An exposed helix lined with polar and charged side chains poses a chemical problem: a binder must repay the cost of displacing water, with only scattered hydrophobic residues to help. Such a helix, with neighboring strands and loops, formed this site on bacterial NAD(+) diphosphatase. All structures and binding outcomes here were computed, not measured.

Target sequence: MHISHENQSNWIIIQNNEILLNSNNSLPSASNIAAIAPYFQRNFNLGAYEKVEYYCAEVDENITLDNSFYFLPLRKALSLMDKNQYGLGVKAYSVINWDKNHQFCGRCGALTLHQTIAFERICTPCDLSFFPRISPSIIVLIHREDHLLMARSPHFLPGIYGLIAGFVEAGESIEEAVYREVKEEVGIRIKNLSYFGSQPWPFPDSLMIAFMAEYESGEILIDNSEIEHADWYRYDNLPGRPSMSFSIASTLLDNFISHCELRYKNK

Starting nanobody, numbered sequentially along the chain: DVQLQASGGGSVQAGGSLRLSCVASQNIDSFDIMGWYRQVPGSQRERVALIDSEGTAYAGSVEGRFTISRDNAKNSIYLQMNNLKPEDSAVYYCRALNYLGYWGQGTQVTVSS

Modelled complex:
């Protein structure tokens, strides 16, 4: 199932981390808005994309709509969107949260003012601006020939493993964050760090910055406060993985597996 | 958004040949790996052939019969399928990988005995 990309389907309407869809799985259009607009808590013009103006709104939890509409959890909705809709969906969620979170200045408590041509709220007394928050996070696939490192935290579903990931901390570069997270969580040294790509990840406001790296040295020594288990897995015998096929983590894994098929399958 | 347009499927007698084409909407040099996958109803997609800048790889069931190739000037990859067998009948999909994974729409291959 995919989110339909119909003419005039240009509203991203959010309630409690869910997106409103027509029963035919399309985004609401201008003709739908008259019934929905009385419930708007906030709304914004997201700008034009491919000559179509896009809009977003947050609606009151008490909204009453007929059976021609339904709400889909945001994570599921985003997984069904193409690249362009995905970016607009993330932008909508980010802008809505930015507005909710910056009504008052965090320094002085004064009411902020929204600038109409940008996603900027201003505290005039403090001369401070507040923009949508973007939190950089790294994720790294660490390989050793035809094996990769996979790890799980205690809160993962049983049997589910992922890649080493973590937030960039104040004062460090993204490369420094990779080396720090790997050392802290699994105790090994890595080399030949290579940028893979990035993906906005609005759960809640991350920018995932993905890398590949090569094992250099050391024994796995887990940080039991964060990691329950970690080990080396061969590309053709991996443990269970999250079913989020649209994530950059999934693409990292697919890339590594395919690379190993090209280089190691006949060994 | 990247579009992958697969074509060249059809019906053929066992022992016959088909050539599949996949045209990308952007320069295929931007992808790390491209390939062909296939799926029969009720099964998972299986990897058939892969290609990157350095080489190719094939599933054991098709090795020696199928050849993947690329033409960067035409933004295309191809799958030459020779000595086709009934068990090769499937929907064939092309895929392109960089930090995003893209699938083409499938093309049906039917091999009758």
């Amino acid at each position: 199932m995919h989110i339909s990309h119909e003419n005039q389907s240009n509203w991203i309407i959010i309630q409690n981390n869910e997106i409103l869809l027509n029963s035919n799985n399309s985004l609401p259009s201008a003709s739908n808005i008259a019934a929905i607009a009385p419930y708007f808590q906030r709304n914004f013009n997201l700008g034009a994309y491919e000559k179509v103006e896009y809009y977003c709104a947050e609606v009151d939890e008490n909204i009453t709509l007929d059976n021609s509409f339904y709400f889909l959890p945001l994570r599921k909705a985003l997984s069904l969107m193409d690249k362009n809709q995905y970016g607009l969906g993330v932008k909508a969620y980010s802008v809505i949260n930015w507005d909710k979170n910056h009504q008052f200045c965090g320094r002085c408590g004064a009411l902020t003012l929204h600038q109409t041509i940008a996603f900027e709220r201003i505290c005039t007394p403090c001369d401070l601006s507040f923009f949508p928050r973007i939190s950089p996070s790294i994720i790294v696939l660490i390989h050793r020939e035809d094996h990769l490192l996979m790890a799980r935290s205690p809160h993962f579903l049983p049997g589910i493993y992922g890649l080493i990931a973590g937030f960039v901390e104040a004062g460090e570069s993204i490369e420094e964050a990779v080396y720090r997270e790997v050392k802290e969580e699994v105790g090994i040294r890595i080399k030949n760090l290579s940028y893979f790509g990035s993906q906005p990840w609005p759960f809640p406001d991350s920018l995932m910055i993905a890398f590949m790296a090569e094992y250099e040295s050391g024994e796995i020594l887990i940080d039991n406060s964060e990691i329950e288990h970690a080990d080396w897995y061969r590309y053709d015998n991996l443990p269970g993985r999250p079913s989020m096929s649209f994530s950059i983590a999934s693409t990292l894994l697919d890339n590594f597996i395919s690379h190993c098929e090209l280089r190691y399958k006949n060994k | 958004d990247v579009q992958l347009q697969a074509s060249g499927g059809g019906s053929v007698q066992a022992g016959g040949s088909l050539r599949l084409s996949c045209v990308a909407s952007q320069n295929i040099d931007s992808f790390d790996i491209m390939g062909w996958y296939r799926q029969v109803p009720g099964s998972q997609r299986e990897r058939v052939a892969l290609i990157d800048s350095e080489g190719t790889a094939y599933a054991g069931s098709v090795e020696g019969r199928f050849t993947i190739s690329r033409d960067n000037a035409k933004n295309s990859i191809y799958l030459q399928m020779n000595n086709l067998k009934p068990e090769d009948s499937a929907v064939y999909y092309c895929r392109a990988l960089n930090y995003l994974g893209y699938w083409g729409q499938g093309t049906q291959v039917t091999v009758s005995s």

Initially, the binder's Ile33 and Leu50 rested against target Ser258 and Leu262, while its Arg47 and Arg95 formed salt bridges with target Glu261 and Asp254, respectively. CDR3 reached the target's Lys83 and Phe196.

## Threonine at 98

With threonine in place of Asn98 in CDR3, predicted binding was weaker. Asparagine had grazed target Phe196, Thr251 and Asn255; threonine brushed only Asn255. Binder Leu97 gained a backbone hydrogen bond to that residue, but binder Asp32 lost its bond there, and packing against target Glu261 and Phe196 diminished. Threonine's branching near the backbone may have shifted the loop.

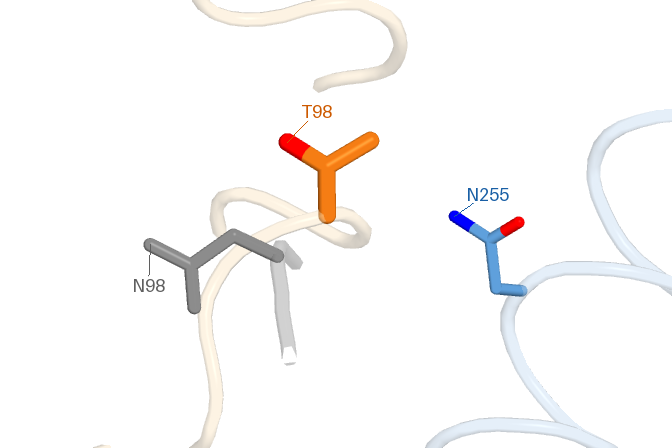
Threonine (orange) in place of Asn98 (gray), with target Asn255 (blue). Each close-up shows one of several predicted models, with close polar atoms joined by dashes; the description keeps to bonds found in a majority of the models.

## Glutamate at 98

Glutamate in place of Asn98 brought a large predicted loss. The variant could not be placed reliably, so its contacts were unknown. A longer, charged side chain perhaps fitted poorly where the neutral amide had sat.

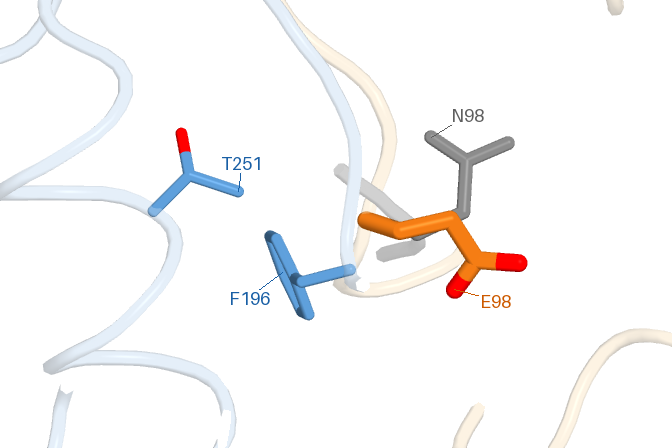
Glutamate in place of Asn98, with target Phe196 and Thr251.

## Positions 97, 98 and 102

Methionine in place of Leu97, arginine in place of Asn98 and phenylalanine in place of Tyr102 were together computed to be highly unfavorable. Leu97 had leaned on target Asp254, and Tyr102 had skimmed target Lys83. No dependable arrangement emerged, and no single CDR3 replacement could be blamed.

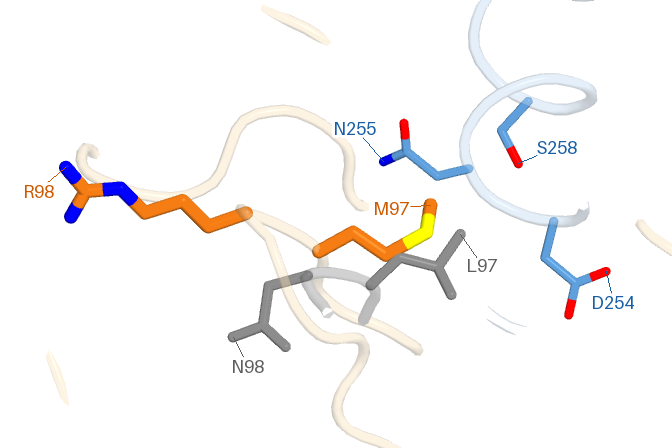
Methionine and arginine in place of Leu97 and Asn98, with target Asp254, Asn255 and Ser258.

## Positions 33, 98 and 99

A variant with valine in place of Ile33, threonine in place of Asn98 and tryptophan in place of Tyr99 was far less likely to bind, by the model. Ile33 had lain against the target helix and Tyr99 against target Phe196 and Gly197; the new contacts were uncertain. Threonine had been unfavorable alone, but the other replacements' shares could not be separated.

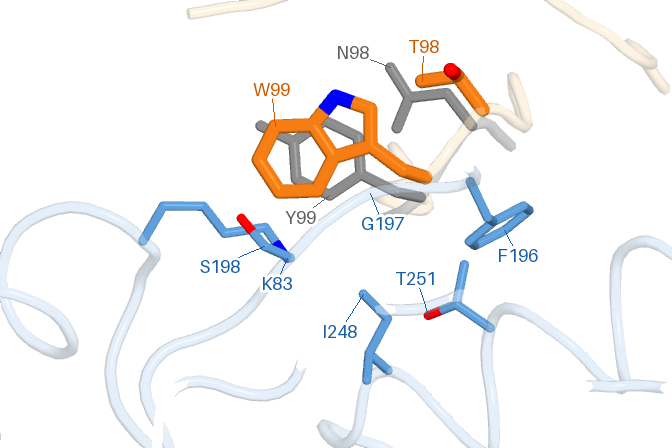
Tryptophan and threonine in place of Tyr99 and Asn98, with target Lys83, Phe196 and Gly197.

## Aspartate at 101

Aspartate in place of Gly101 made predicted binding stronger. This CDR3 glycine had made glancing contact with target Thr251, whereas aspartate sat near target Asp254. Like charges repel, so the contacts did not explain the gain, though replacing a flexible glycine might have steadied the loop. This variant became the reference, the design to build on and compare against.

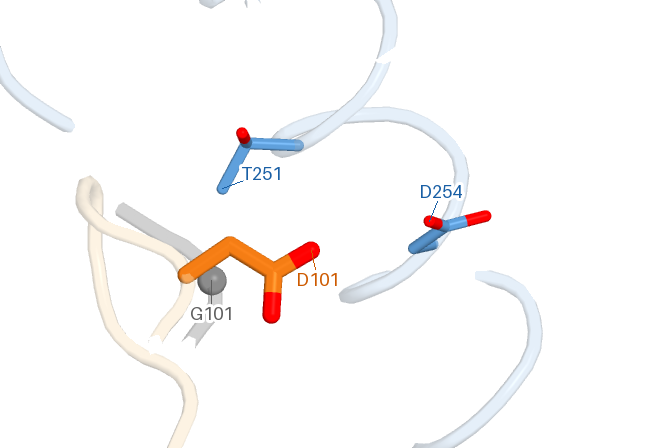
Aspartate in place of Gly101, with target Thr251 and Asp254.

## Asparagine at 32

Asparagine in place of Asp32 in CDR1 left predicted binding about the same. Both side chains hydrogen-bonded to target Asn255, suggesting that the charge was dispensable. Binder Asn98 gained a backbone hydrogen bond there, while binder Leu97 lost its packing against the helix. The reference stood.

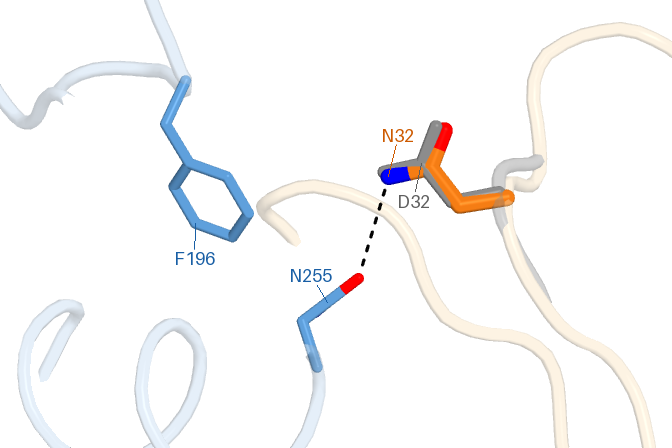
Asparagine in place of Asp32, with target Phe196 and Asn255.

## Alanine at 55

Alanine in place of Gly55 in CDR2 was predicted to be harmless, but offered no advantage and was not kept. Glycine had brushed target Leu262, and the added methyl extended that light contact to target Arg263, against which binder Glu54 stopped packing.

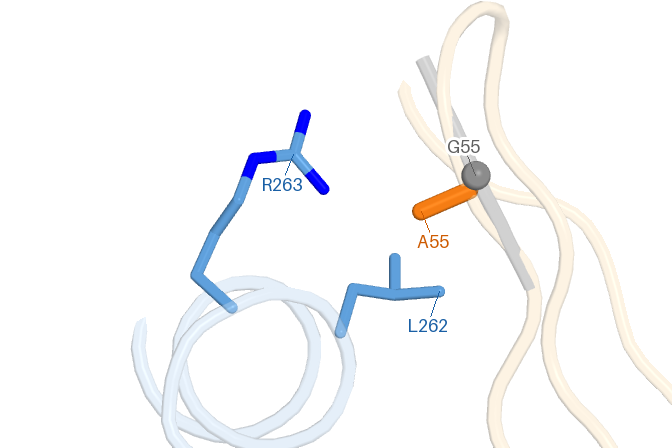
Alanine in place of Gly55, with target Leu262 and Arg263.

## Valine at 33

Valine in place of Ile33, this time alone, gave a predicted gain and entered the reference. The shorter CDR1 side chain stayed against target Ser258 and Leu262 but gave up Asn255 and His259, while binder Leu97 settled onto target Thr251. Trimming one carbon may have let the surfaces fit more comfortably. Its earlier appearance in an unfavorable combination had been a poor guide to its own effect.

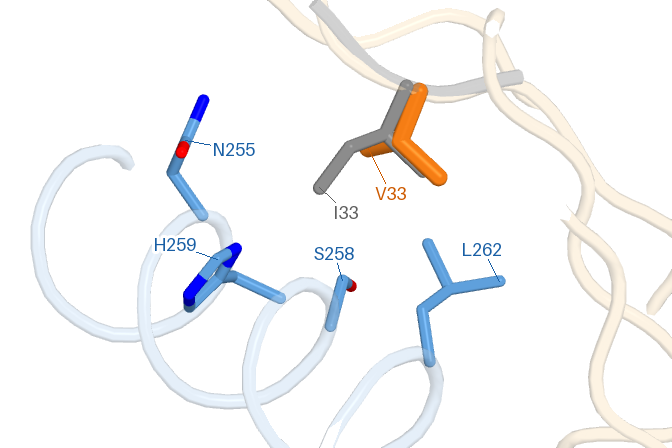
Valine in place of Ile33, with target Asn255, Ser258, His259 and Leu262.

## Alanine at 100

Alanine in place of Leu100 was computed to be roughly neutral, leaving the reference unchanged. Both CDR3 residues packed against target Lys83, so leucine's extra hydrocarbon apparently contributed little.

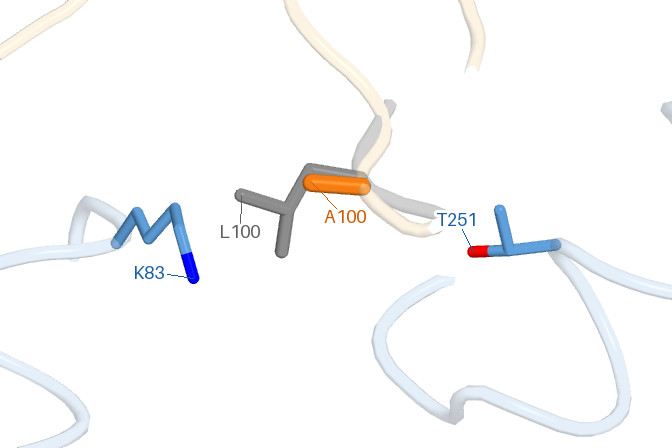
Alanine in place of Leu100, with target Lys83 and Thr251.

## Positions 29, 32 and 100

Tyrosine in place of Asp29, asparagine in place of Asp32 and tyrosine in place of Leu100 were jointly predicted to be helpful, and all were carried forward. Position 29 had no persistent target contact before or after, and Asn32 preserved the hydrogen bond to target Asn255.

Tyr100 still packed against target Lys83 and added a hydrogen bond to its backbone, a dual role suited to a ring bearing a hydroxyl. Binder Tyr99 and Tyr102 also gained hydrogen bonds to that lysine, and binder Asn98 a backbone bond to target Asn255, although binder Leu97 left target Thr251. This polar network plausibly helped, but no variant isolated either new tyrosine.

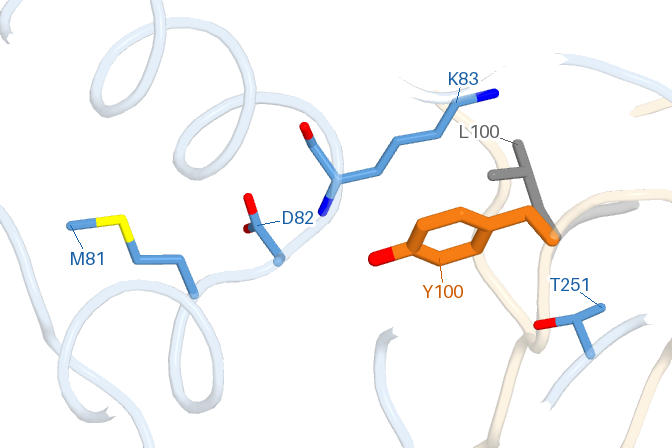
Tyrosine in place of Leu100, with target Met81, Asp82 and Lys83.

## Aspartate at 58

Aspartate in place of Tyr58 in CDR2 was computed to be unfavorable. The reference's tyrosine had no lasting target contact; aspartate lightly met target Leu262, Lys265 and Asn266 without forming a salt bridge. Binder Ala57 lost its packing against target Leu262, suggesting that the ring had helped position its neighbor.

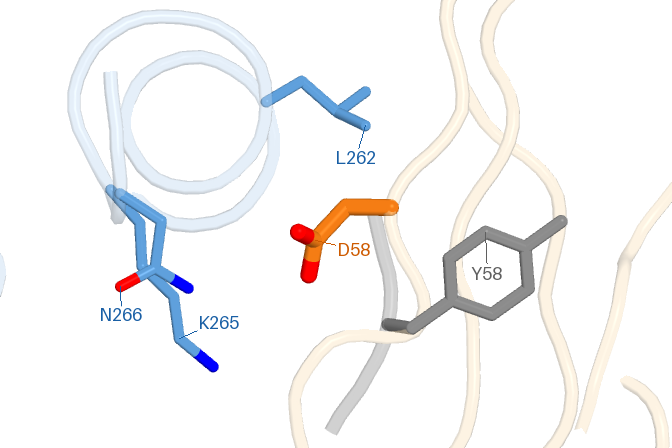
Aspartate in place of Tyr58, with target Leu262, Lys265 and Asn266.

## Glycine at 99

With glycine in place of Tyr99, predicted binding hardly changed, and the reference was retained. Tyrosine's hydrogen bond to target Lys83 and packing against Lys83, Phe196 and Gly197 gave way to faint contacts. Neighboring hydrogen bonds also vanished, while binder Asp101 gained packing against target Thr251. The contacts did not explain why so much could be spared.

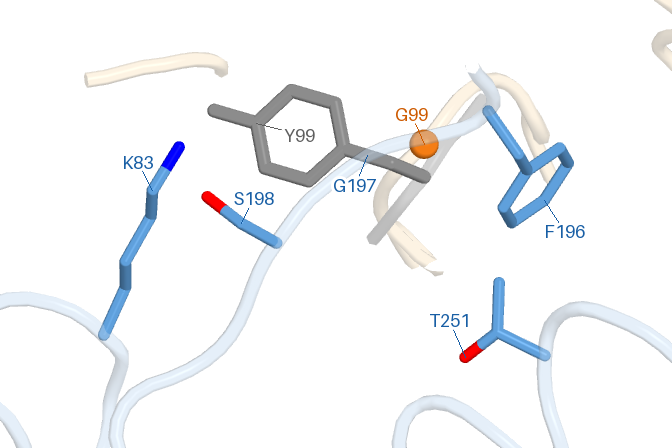
Glycine in place of Tyr99, with target Lys83, Phe196 and Gly197.

## Proline at 50

Proline in place of Leu50 was predicted to be very harmful. Leucine had covered target Ser258, Glu261 and Leu262; the variant had no trustworthy placement. Proline lacks both leucine's reach and a backbone NH, so it may have removed packing and distorted CDR2.

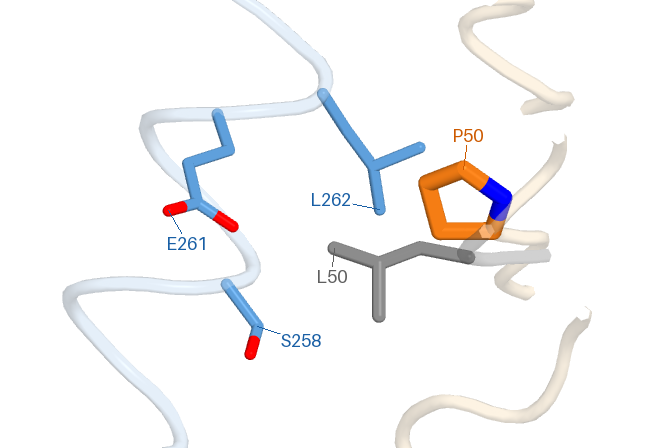
Proline in place of Leu50, with target Ser258, Glu261 and Leu262.

## Positions 50, 100 and 102

Histidine in place of Leu50, phenylalanine in place of Tyr100 and serine in place of Tyr102 made predicted binding much weaker. The replacements put a polar ring where leucine had met the helix, and removed tyrosines that had hydrogen-bonded to target Lys83. Either could have mattered, but the modelled complex was too uncertain to show new contacts.

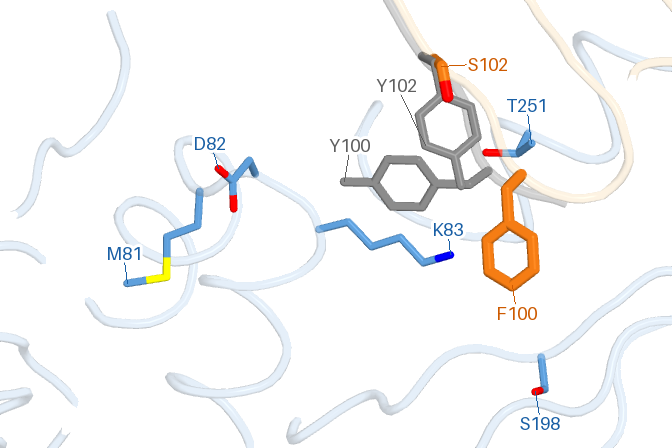
Phenylalanine and serine in place of Tyr100 and Tyr102, overlaid on the reference's pose, with target Met81, Asp82 and Lys83.

## What the predictions favored

The best design carried Tyr29, Asn32, Val33, Tyr100 and Asp101. Its interface was confidently modelled, and its predicted binding was far stronger than the starting nanobody's.

Final sequence: DVQLQASGGGSVQAGGSLRLSCVASQNIYSFNVMGWYRQVPGSQRERVALIDSEGTAYAGSVEGRFTISRDNAKNSIYLQMNNLKPEDSAVYYCRALNYYDYWGQGTQVTVSS

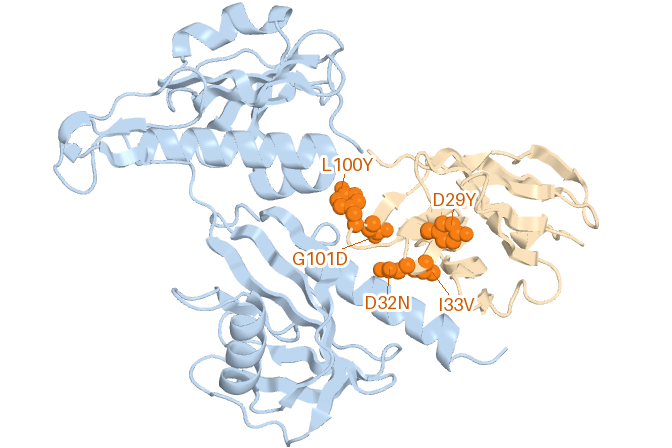
The final complex, with the target pale blue, the binder pale orange and replaced side chains as orange spheres.

The predictions favored aliphatic binder residues against target Ser258 and Leu262: valine at 33 and leucine at 50, supported by Ala57. Around them, binder Arg47 and Arg95 paired with the helix's acids, though neither was varied, and either aspartate or asparagine at 32 served target Asn255. In CDR3, the favored design had aspartate at 101 and hydrogen-bonding tyrosines at 100 and 102 facing target Lys83, while the ring at 99 appeared dispensable.

The predictions argued against proline at 50, aspartate at 58 and every tested departure from Asn98, showing that even a residue with little target contact could be worth keeping.